Nanobody designs against a Gemmata coiled coil domain-containing protein

The target is a coiled coil domain-containing protein from Gemmata, possibly just one domain of it.

Target sequence: MLRTCVSCCALMIAGLTIGCNQSKDTTKDTKVTSTKKDELVIAYKGDLGKLEKQVDELKTKAEKAAGGEKAKLDAQLKDAGAKRDAAKKKLDELEKAAADKWEAVSKEAATAFDDLKKAVKE

Starting nanobody, numbered sequentially along the chain: QVQLVESGGGLVRTGGSLRLSCAASGSISGIISTKWYRQAPGLQREWIATIYGFGYIRYASSVEGRFTGSRENEETVYLYLNNLEPEDTAVYYCEVLLLDSDESYWGQGTQVTVSS

A model of the two together, with the target as the first chain:
Amino acid sequence: MLRTCVSCCALMIAGLTIGCNQSKDTTKDTKVTSTKKDELVIAYKGDLGKLEKQVDELKTKAEKAAGGEKAKLDAQLKDAGAKRDAAKKKLDELEKAAADKWEAVSKEAATAFDDLKKAVKE
Amino acid sequence: QVQLVESGGGLVRTGGSLRLSCAASGSISGIISTKWYRQAPGLQREWIATIYGFGYIRYASSVEGRFTGSRENEETVYLYLNNLEPEDTAVYYCEVLLLDSDESYWGQGTQVTVSS
Repeated sequence: MLRTCVSCCALMIAGLTIGCNQSKDTTKDTKVTSTKKDELVIAYKGDLGKLEKQVDELKTKAEKAAGGEKAKLDAQLKDAGAKRDAAKKKLDELEKAAADKWEAVSKEAATAFDDLKKAVKE
Repeated sequence: QVQLVESGGGLVRTGGSLRLSCAASGSISGIISTKWYRQAPGLQREWIATIYGFGYIRYASSVEGRFTGSRENEETVYLYLNNLEPEDTAVYYCEVLLLDSDESYWGQGTQVTVSS
């Protein structure tokens, strides 16, 4: 805790910011000139949030089920969980990808998200 | 390949409301974002909102709290314009960014006119 404050203070006297920027400036007007990669990352983060809610709903449904229905829902949940983890990993890779490699990663991310969508709709 | 049609513009009085729509057709698989812009006579085109996938919407401060975006489905987004003022008079455009295309696609625009 204390060490993060020292790093910021050492460089901020002239109004410069290093890694300790106001992270809450999302409430400010942003005329964003963002790259296609950046917009895709934002879109997938939003989609992942919605799909994670659908996985949670599947989990609740499986917890309430019994007999053969529970076995079916548990299998679906296991598959959806794996697809969610794969989508998260590809999104992280996409966000970190270099300018000359992000398009290839984006195709893998698109596949992972499509697979997750299918898994939650079984 | 992709065709966009904006609609829902018209003449309203100050304080009025309109719903604009942006409908995409053609090879629309993989829409990353849909953006709304407006251009008043003699001014540069102004960004006003971006709808990312199904999760996030961001607004320019000039329309904060008055305009609300939503996505109906992969093809159609809406922009709800509330508490309109004469300064909102402009042609409103949507732009669609696709994953598999290096080009952005634009509609022809829809006129919004707000009278005093």

All structures here are computed, and every binding outcome is a prediction drawn from them rather than a measurement.

Design 1. The Gly30Glu variant is predicted to keep about the affinity of the parent, the best design so far, which here is the starting nanobody. Gly30, in CDR1, has no steady contact with the target. Glutamate reaches the target's Tyr44, hydrogen bonding to it and packing against it, but also brings a negative charge near the target's Asp47. The pose shifts, so that binder Leu99 gains packing on target Leu40 while binder Leu97 loses it on target Lys36. Gains and costs may cancel, and the parent stays.

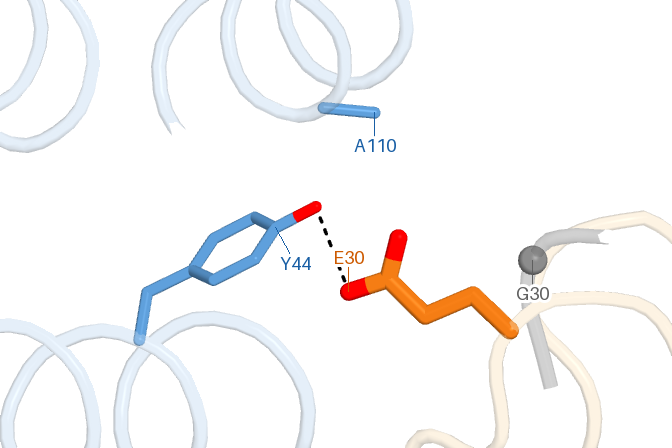
Gly30Glu with target Tyr44 and Ala110, showing the old residue in gray, the new side chain in orange and the target's residues in blue. Throughout, dashed lines are the polar contacts of just the one model drawn; the discussion ignores those that don't recur across predictions.

Design 2. Ile32Val and Lys35Ile are evaluated together, and the prediction for binding is strongly unfavorable. In the parent's CDR1, Ile32 packs against the target's Lys36, Glu39 and Leu40, and Lys35 forms a salt bridge with Glu39. The variant cannot be placed on the target with confidence. Valine shortens a well-packed side chain and isoleucine removes the charge that pairs with Glu39, so either could be responsible. Both are dropped.

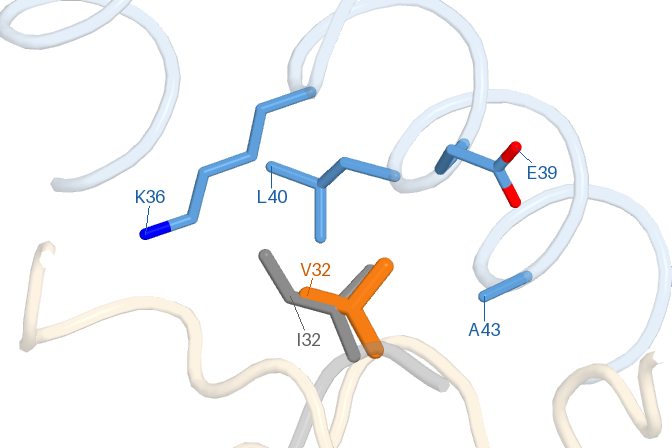
Ile32Val with target Lys36, Glu39, Leu40 and Ala43.

Design 3. Carrying Leu99Phe, the binder is expected to attach to the target more firmly. Leu99, in CDR3, contributes a backbone hydrogen bond to the target's Lys36. Phenylalanine keeps that bond and also packs against target Leu40, Ser106, Lys107 and Ala110. The larger ring probably fills a surface that leucine leaves uncovered, spanning two helical stretches far apart in the target's sequence. As the pose adjusts, binder Asp102 also forms a salt bridge with target Lys36. This design becomes the parent.

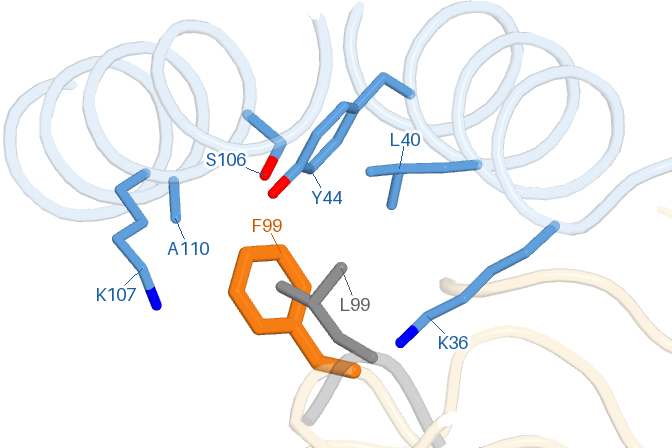
Leu99Phe, with the old binder laid onto the new pose, beside target Lys36, Leu40, Tyr44, Ser106, Lys107 and Ala110.

Design 4. With Tyr56Thr in place, the binder appears in the model to outbind the parent. Position 56, in CDR2, packs against the target's Ile42 both as tyrosine and as threonine, and the pose shifts. The contacts do not explain the gain, though they suggest that a large aromatic ring is unnecessary here. Thr56 is carried forward.

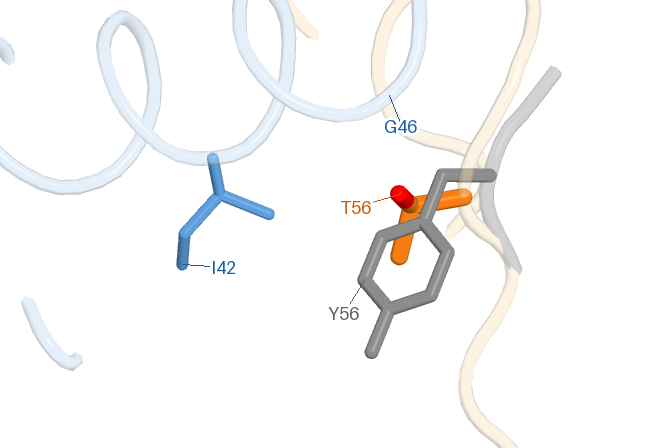
Tyr56Thr, with the old binder laid onto the new pose, beside target Ile42 and Gly46.

Design 5. The variant with Thr56His and Ser101Ala is predicted to lose much of its affinity for the target. In the parent, Thr56 rests on the target's Ile42, and Ser101 in CDR3 has a backbone hydrogen bond with the target's Lys36. No reliable pose emerges for the variant. Bulk alone at position 56 is a weak explanation, since tyrosine is accommodated there in earlier designs. Histidine's particular chemistry or the loss of the serine hydroxyl could matter, but the two cannot be separated. The parent is unchanged.

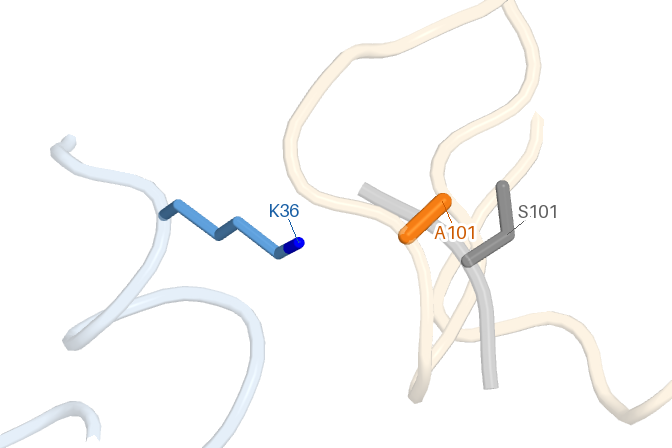
Ser101Ala with target Lys36.

Design 6. Tyr52Asn and Ser101Gln are assessed as a pair, and the computed effect on binding is strongly unfavorable. Tyr52, in CDR2, lies against the target's Glu39, Ile42 and Ala43, and the short, polar asparagine is unlikely to cover the same surface. Glutamine at 101 puts a longer side chain at the site of the backbone bond to target Lys36. The model finds no convincing binding position, and either replacement could be the cause. Neither is kept.

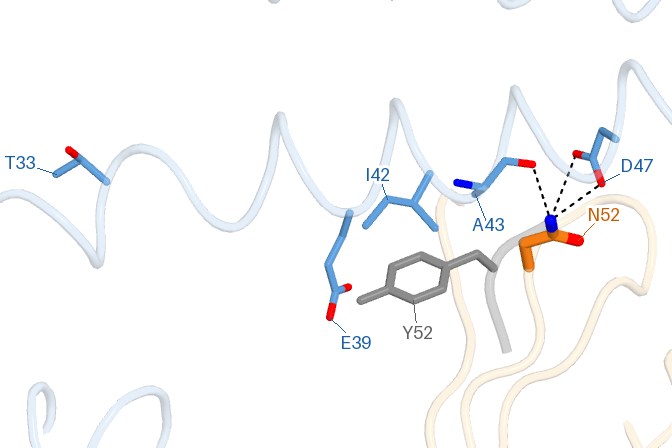
Tyr52Asn with target Thr33, Glu39, Ile42, Ala43 and Asp47.

Design 7. Carrying Gly53Leu and Ser101Ala, the binder is expected to attach far less firmly. Gly53, in CDR2, only grazes the target's Ala43 and Asp47, and a leucine there may be too large to fit against the helix. Alanine again replaces the serine that bonds to target Lys36. The variant has no dependable pose, and this pair cannot show how much each replacement costs. The parent stays.

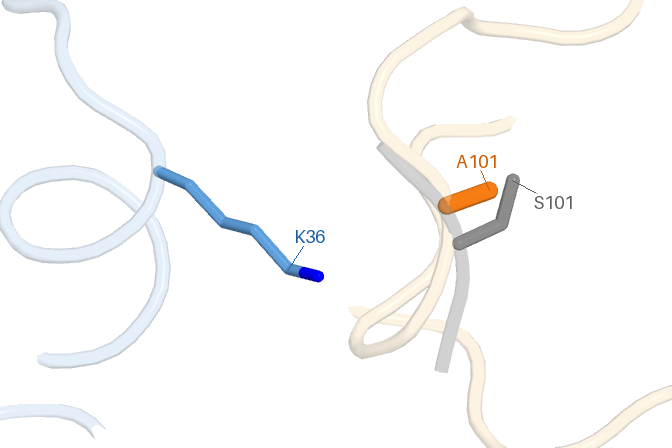
Ser101Ala, with the variant laid onto the earlier design's pose, beside target Lys36.

Design 8. With Phe54Tyr in place, the binder is predicted to roughly match the parent. Phe54, in CDR2, packs against the target's Asp47 and shares a backbone hydrogen bond with it. Tyrosine keeps both contacts and, in a shifted pose, adds a backbone hydrogen bond with target Lys50. Neither the hydroxyl nor the extra bond brings a clear benefit, so Phe54 remains.

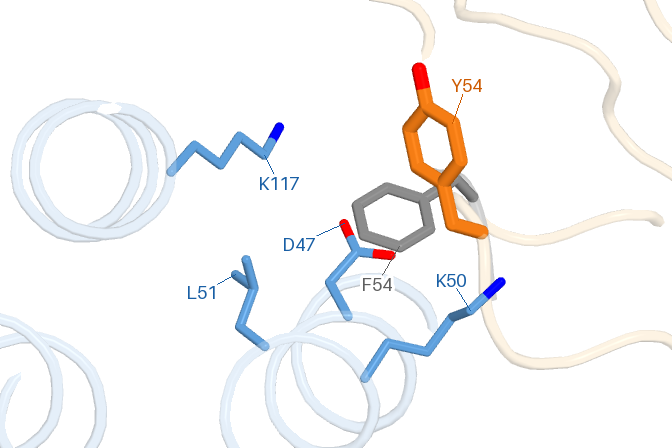
Phe54Tyr with target Asp47, Lys50, Leu51 and Lys117.

Design 9. The variant with Gly30Gln and Phe54Ile is predicted to gain affinity for the target. Where glycine has no steady contact, Gln30 hydrogen bonds to the target's Tyr44, as glutamate does in design 1, but without placing a negative charge near target Asp47. Ile54 keeps the packing and backbone bond at Asp47 and extends both kinds of contact to target Lys50. The pose moves, and binder Leu98 loses its backbone bond to target Lys36. Both replacements plausibly help, but neither is tested alone. Both pass into the new parent.

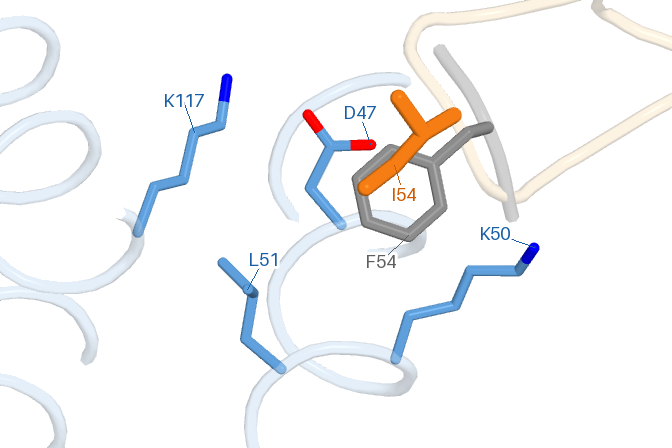
Phe54Ile with target Asp47, Lys50, Leu51 and Lys117.

Design 10. Leu97Asn is evaluated for its effect on binding, and the predicted call is strongly unfavorable. Leu97, in CDR3, packs against the target's Lys36 and Glu39, and with asparagine the model cannot settle on a pose. Although both target residues are charged, their side chains have hydrocarbon stems that a leucine can lie against. A polar amide probably serves poorly in that role, and it may also disturb the base of the loop. Leu97 is retained.

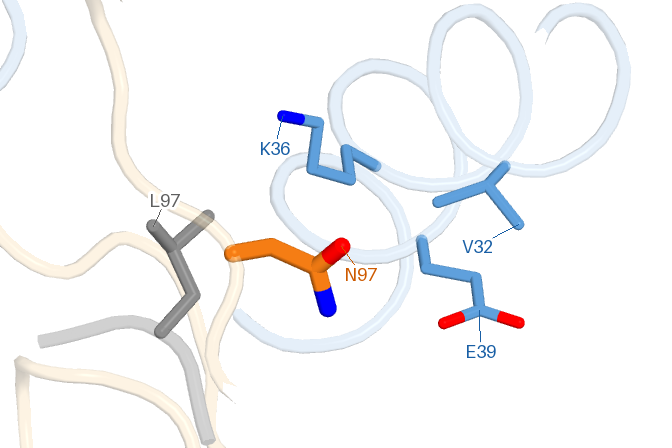
Leu97Asn with target Val32, Lys36 and Glu39.

Design 11. Carrying Gly53Tyr, the binder is expected to hold the target far less firmly. The parent's glycine makes only marginal contact with target Ala43 and Asp47, and the tyrosine variant yields no trustworthy complex. As this is the only replacement, the loss belongs to position 53. There may be no room for a side chain, or CDR2 may need a backbone shape that glycine adopts most easily. The parent keeps Gly53.

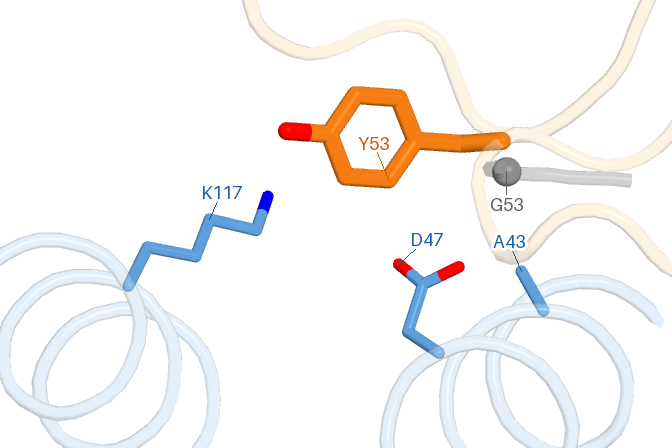
Gly53Tyr, with the variant laid onto the earlier design's pose, beside target Ala43, Asp47 and Lys117.

Design 12. With Tyr52Met and Arg58Val in place, the binder is predicted to fall far short of the parent. Both CDR2 residues pack against the target's Ile42, and Tyr52 also covers target Glu39 and Ala43. No well-defined pose is found for the variant. Flexible methionine may be a poor substitute for a flat ring, and valine may be too short to reach Ile42, but their effects are not separated. Both are discarded.

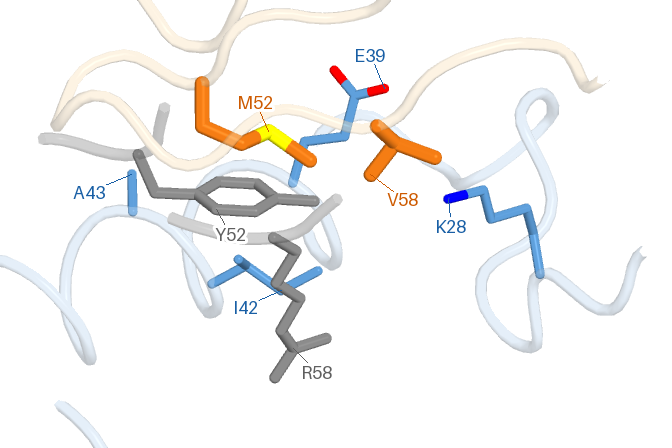
Tyr52Met and Arg58Val with target Lys28, Glu39, Ile42 and Ala43.

Design 13. The Ile54Glu variant is predicted to keep about the affinity of the parent. Glutamate preserves the backbone hydrogen bonds with the target's Asp47 and Lys50 and still packs on Asp47, but it gives up the packing on Lys50 and forms no salt bridge with it. In the shifted pose, the binder's framework residue Trp47 picks up packing on target Lys31. Position 54 seems tolerant, perhaps because the backbone bond to Asp47 persists with every side chain tried. Ile54 stays.

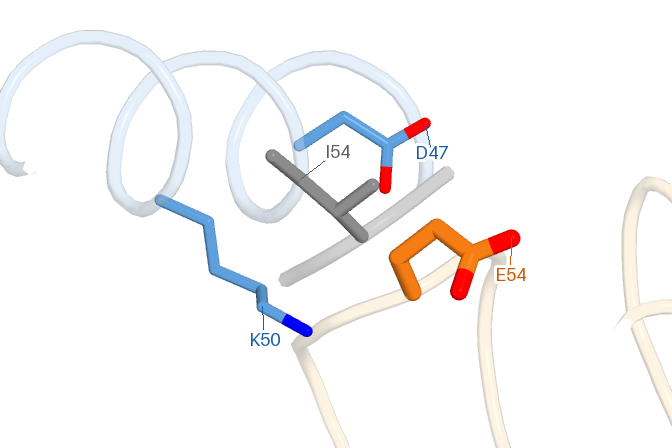
Ile54Glu with target Asp47 and Lys50.

Design 14. Gly55Asp is evaluated next, and the computed effect on binding is favorable. Gly55, in CDR2, just brushes the target's Gly46, Asp47 and Lys50. With some movement of the pose, aspartate packs against Lys50 and forms a salt bridge with it, which probably accounts for the gain. Placement seems to matter, since an acid one position earlier, in design 13, makes no such bridge. This design becomes the parent.

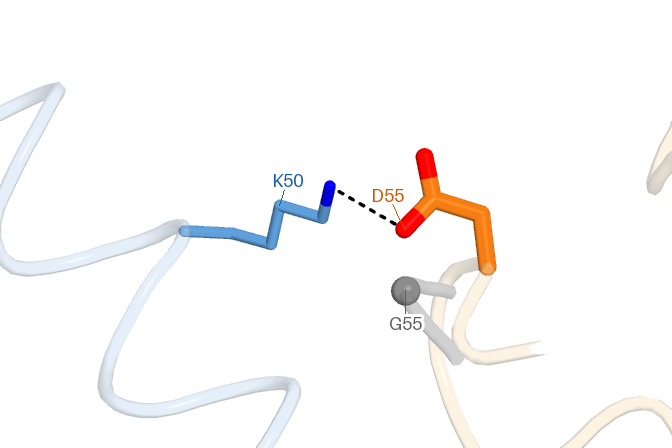
Gly55Asp, with the old binder laid onto the new pose, beside target Lys50.

Design 15. Carrying Tyr52Trp, the binder is expected to attach about as firmly as the parent. Tryptophan covers the same target residues as tyrosine, Glu39, Ile42 and Ala43, and adds a hydrogen bond to Glu39. The pose shifts, and binder Arg58 loses its packing on target Ile42, which may offset the new bond. The site appears to accept either large aromatic residue, and Tyr52 is kept.

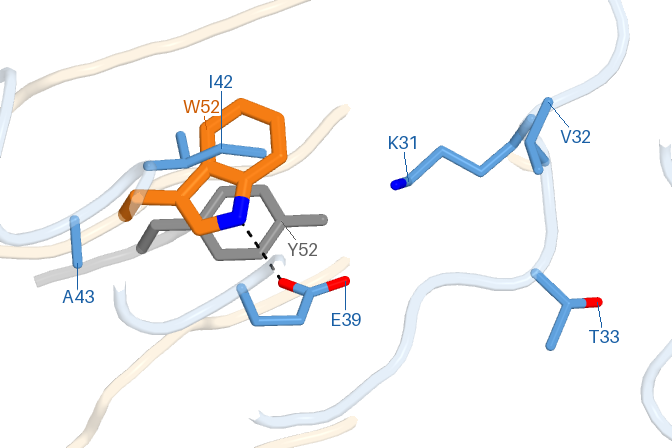
Tyr52Trp with target Lys31, Val32, Thr33, Glu39, Ile42 and Ala43.

Design 16. With Gly53Lys in place, the binder appears in the model to underperform the parent by a wide margin. Gly53 lies at the edge of contact with the target's Ala43 and Asp47, so a lysine might in principle pair with the aspartate. Instead, the variant has no credible pose. As with tyrosine, the likely obstacle is space or loop shape, which an opposite charge does not overcome. The replacement is dropped.

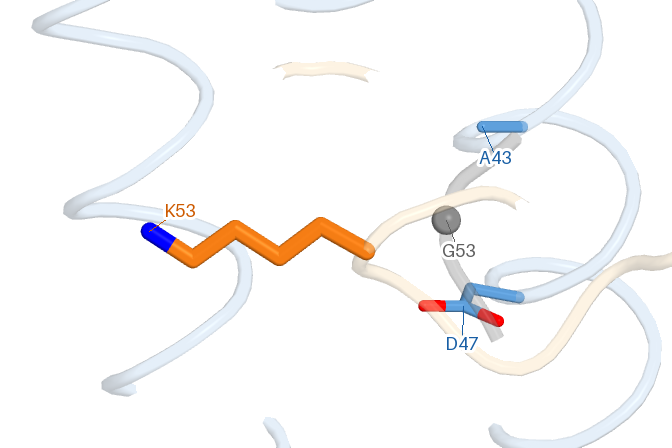
Gly53Lys with target Ala43 and Asp47.

Design 17. The Tyr59Phe variant is predicted to retain roughly the parent's affinity. Position 59, at the end of CDR2, has no steady contact with the target as either residue. The pose shifts, but removing a hydroxyl that does not engage the target has little apparent effect. The parent keeps Tyr59.

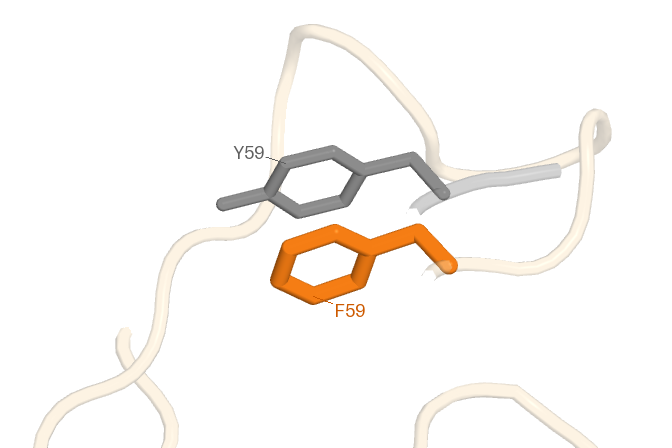
Tyr59Phe, with no target residue close enough to be drawn.

Design 18. Gly53Leu is evaluated on its own, and the prediction is strongly unfavorable. Glycine's faint contacts with target Ala43 and Asp47 give way to a complex that cannot be modelled with confidence. Leucine alone could therefore account for the result of design 7, although the parent differs there. Aromatic, basic and aliphatic side chains all fare alike at this position, which points to a need for glycine's small size or backbone freedom. Gly53 stays.

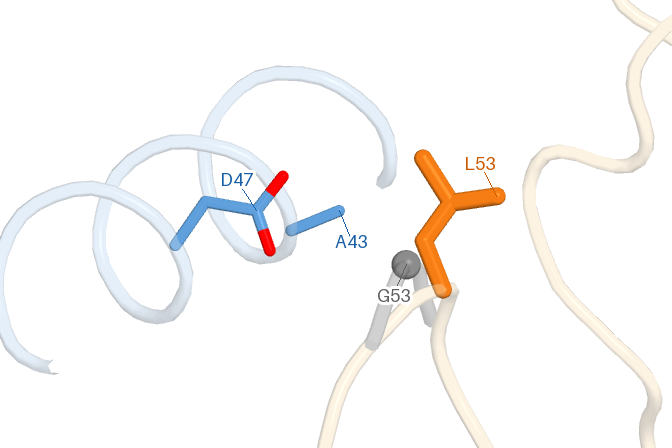
Gly53Leu with target Ala43 and Asp47.

Design 19. Carrying Gln30Ile and Thr56Gly, the binder is expected to attach much less firmly. Isoleucine cannot make the side-chain hydrogen bond that Gln30 offers the target's Tyr44. Thr56 touches target Ile42 and Gly46 only lightly in this parent, but glycine could loosen CDR2. The variant has no reliable pose. The lost bond seems an incomplete explanation, since earlier designs with Gly30 manage without it, and the two replacements cannot be told apart. Neither is kept.

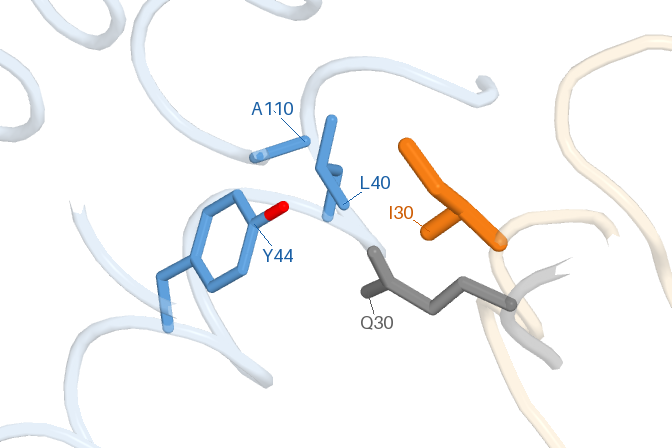
Gln30Ile with target Leu40, Tyr44 and Ala110.

The best design overall is design 14, which carries Gly30Gln, Phe54Ile, Gly55Asp, Tyr56Thr and Leu99Phe. It is predicted to bind far better than the starting nanobody, and its interface is modelled with confidence.

Final sequence: QVQLVESGGGLVRTGGSLRLSCAASGSISQIISTKWYRQAPGLQREWIATIYGIDTIRYASSVEGRFTGSRENEETVYLYLNNLEPEDTAVYYCEVLLFDSDESYWGQGTQVTVSS

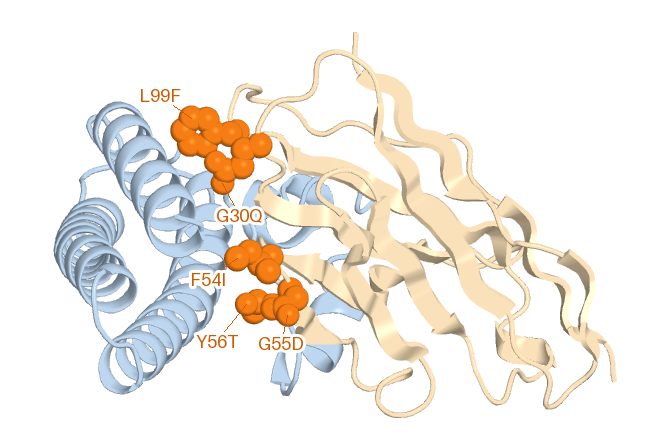
The whole final complex, with the target in pale blue, the binder in pale orange and the side chains that differ from the start as orange spheres.

The predictions favor a binder that covers the target's helical face from Lys36 to Lys50 and reaches across to Ser106, Lys107 and Ala110. Target Glu39 is central, taking a salt bridge from binder Lys35, a hydrogen bond from Ser33 and packing from Ile32, Tyr52 and Leu97. Around it, the favored binder residues are a hydrophobic leucine at 97, a large aromatic at 52, and phenylalanine at 99 to span target Leu40 and the second helical stretch. Binder Phe99 and Ser101 hold target Lys36 through backbone hydrogen bonds, Arg58 packs on target Ile42, and Trp47 rests on the target's loop residues Thr30 and Val32.

Toward the other end of this face, the predictions favor aspartate at binder position 55 to pair with target Lys50, and threonine over tyrosine at 56. A neutral hydrogen-bonding residue at 30 appears to suit target Tyr44, though glutamine's gain is seen only together with Ile54. Position 54 accepts varied side chains, and the hydroxyl at 59 appears dispensable.

The clearest things to avoid are a bulky side chain in place of binder Gly53 and a small polar one in place of Leu97. Replacements at 32, 35, 58 and 101, and nonaromatic ones at 52, are predicted to weaken binding sharply but are tried only in pairs, so keeping those residues is prudent even though their individual importance is unresolved.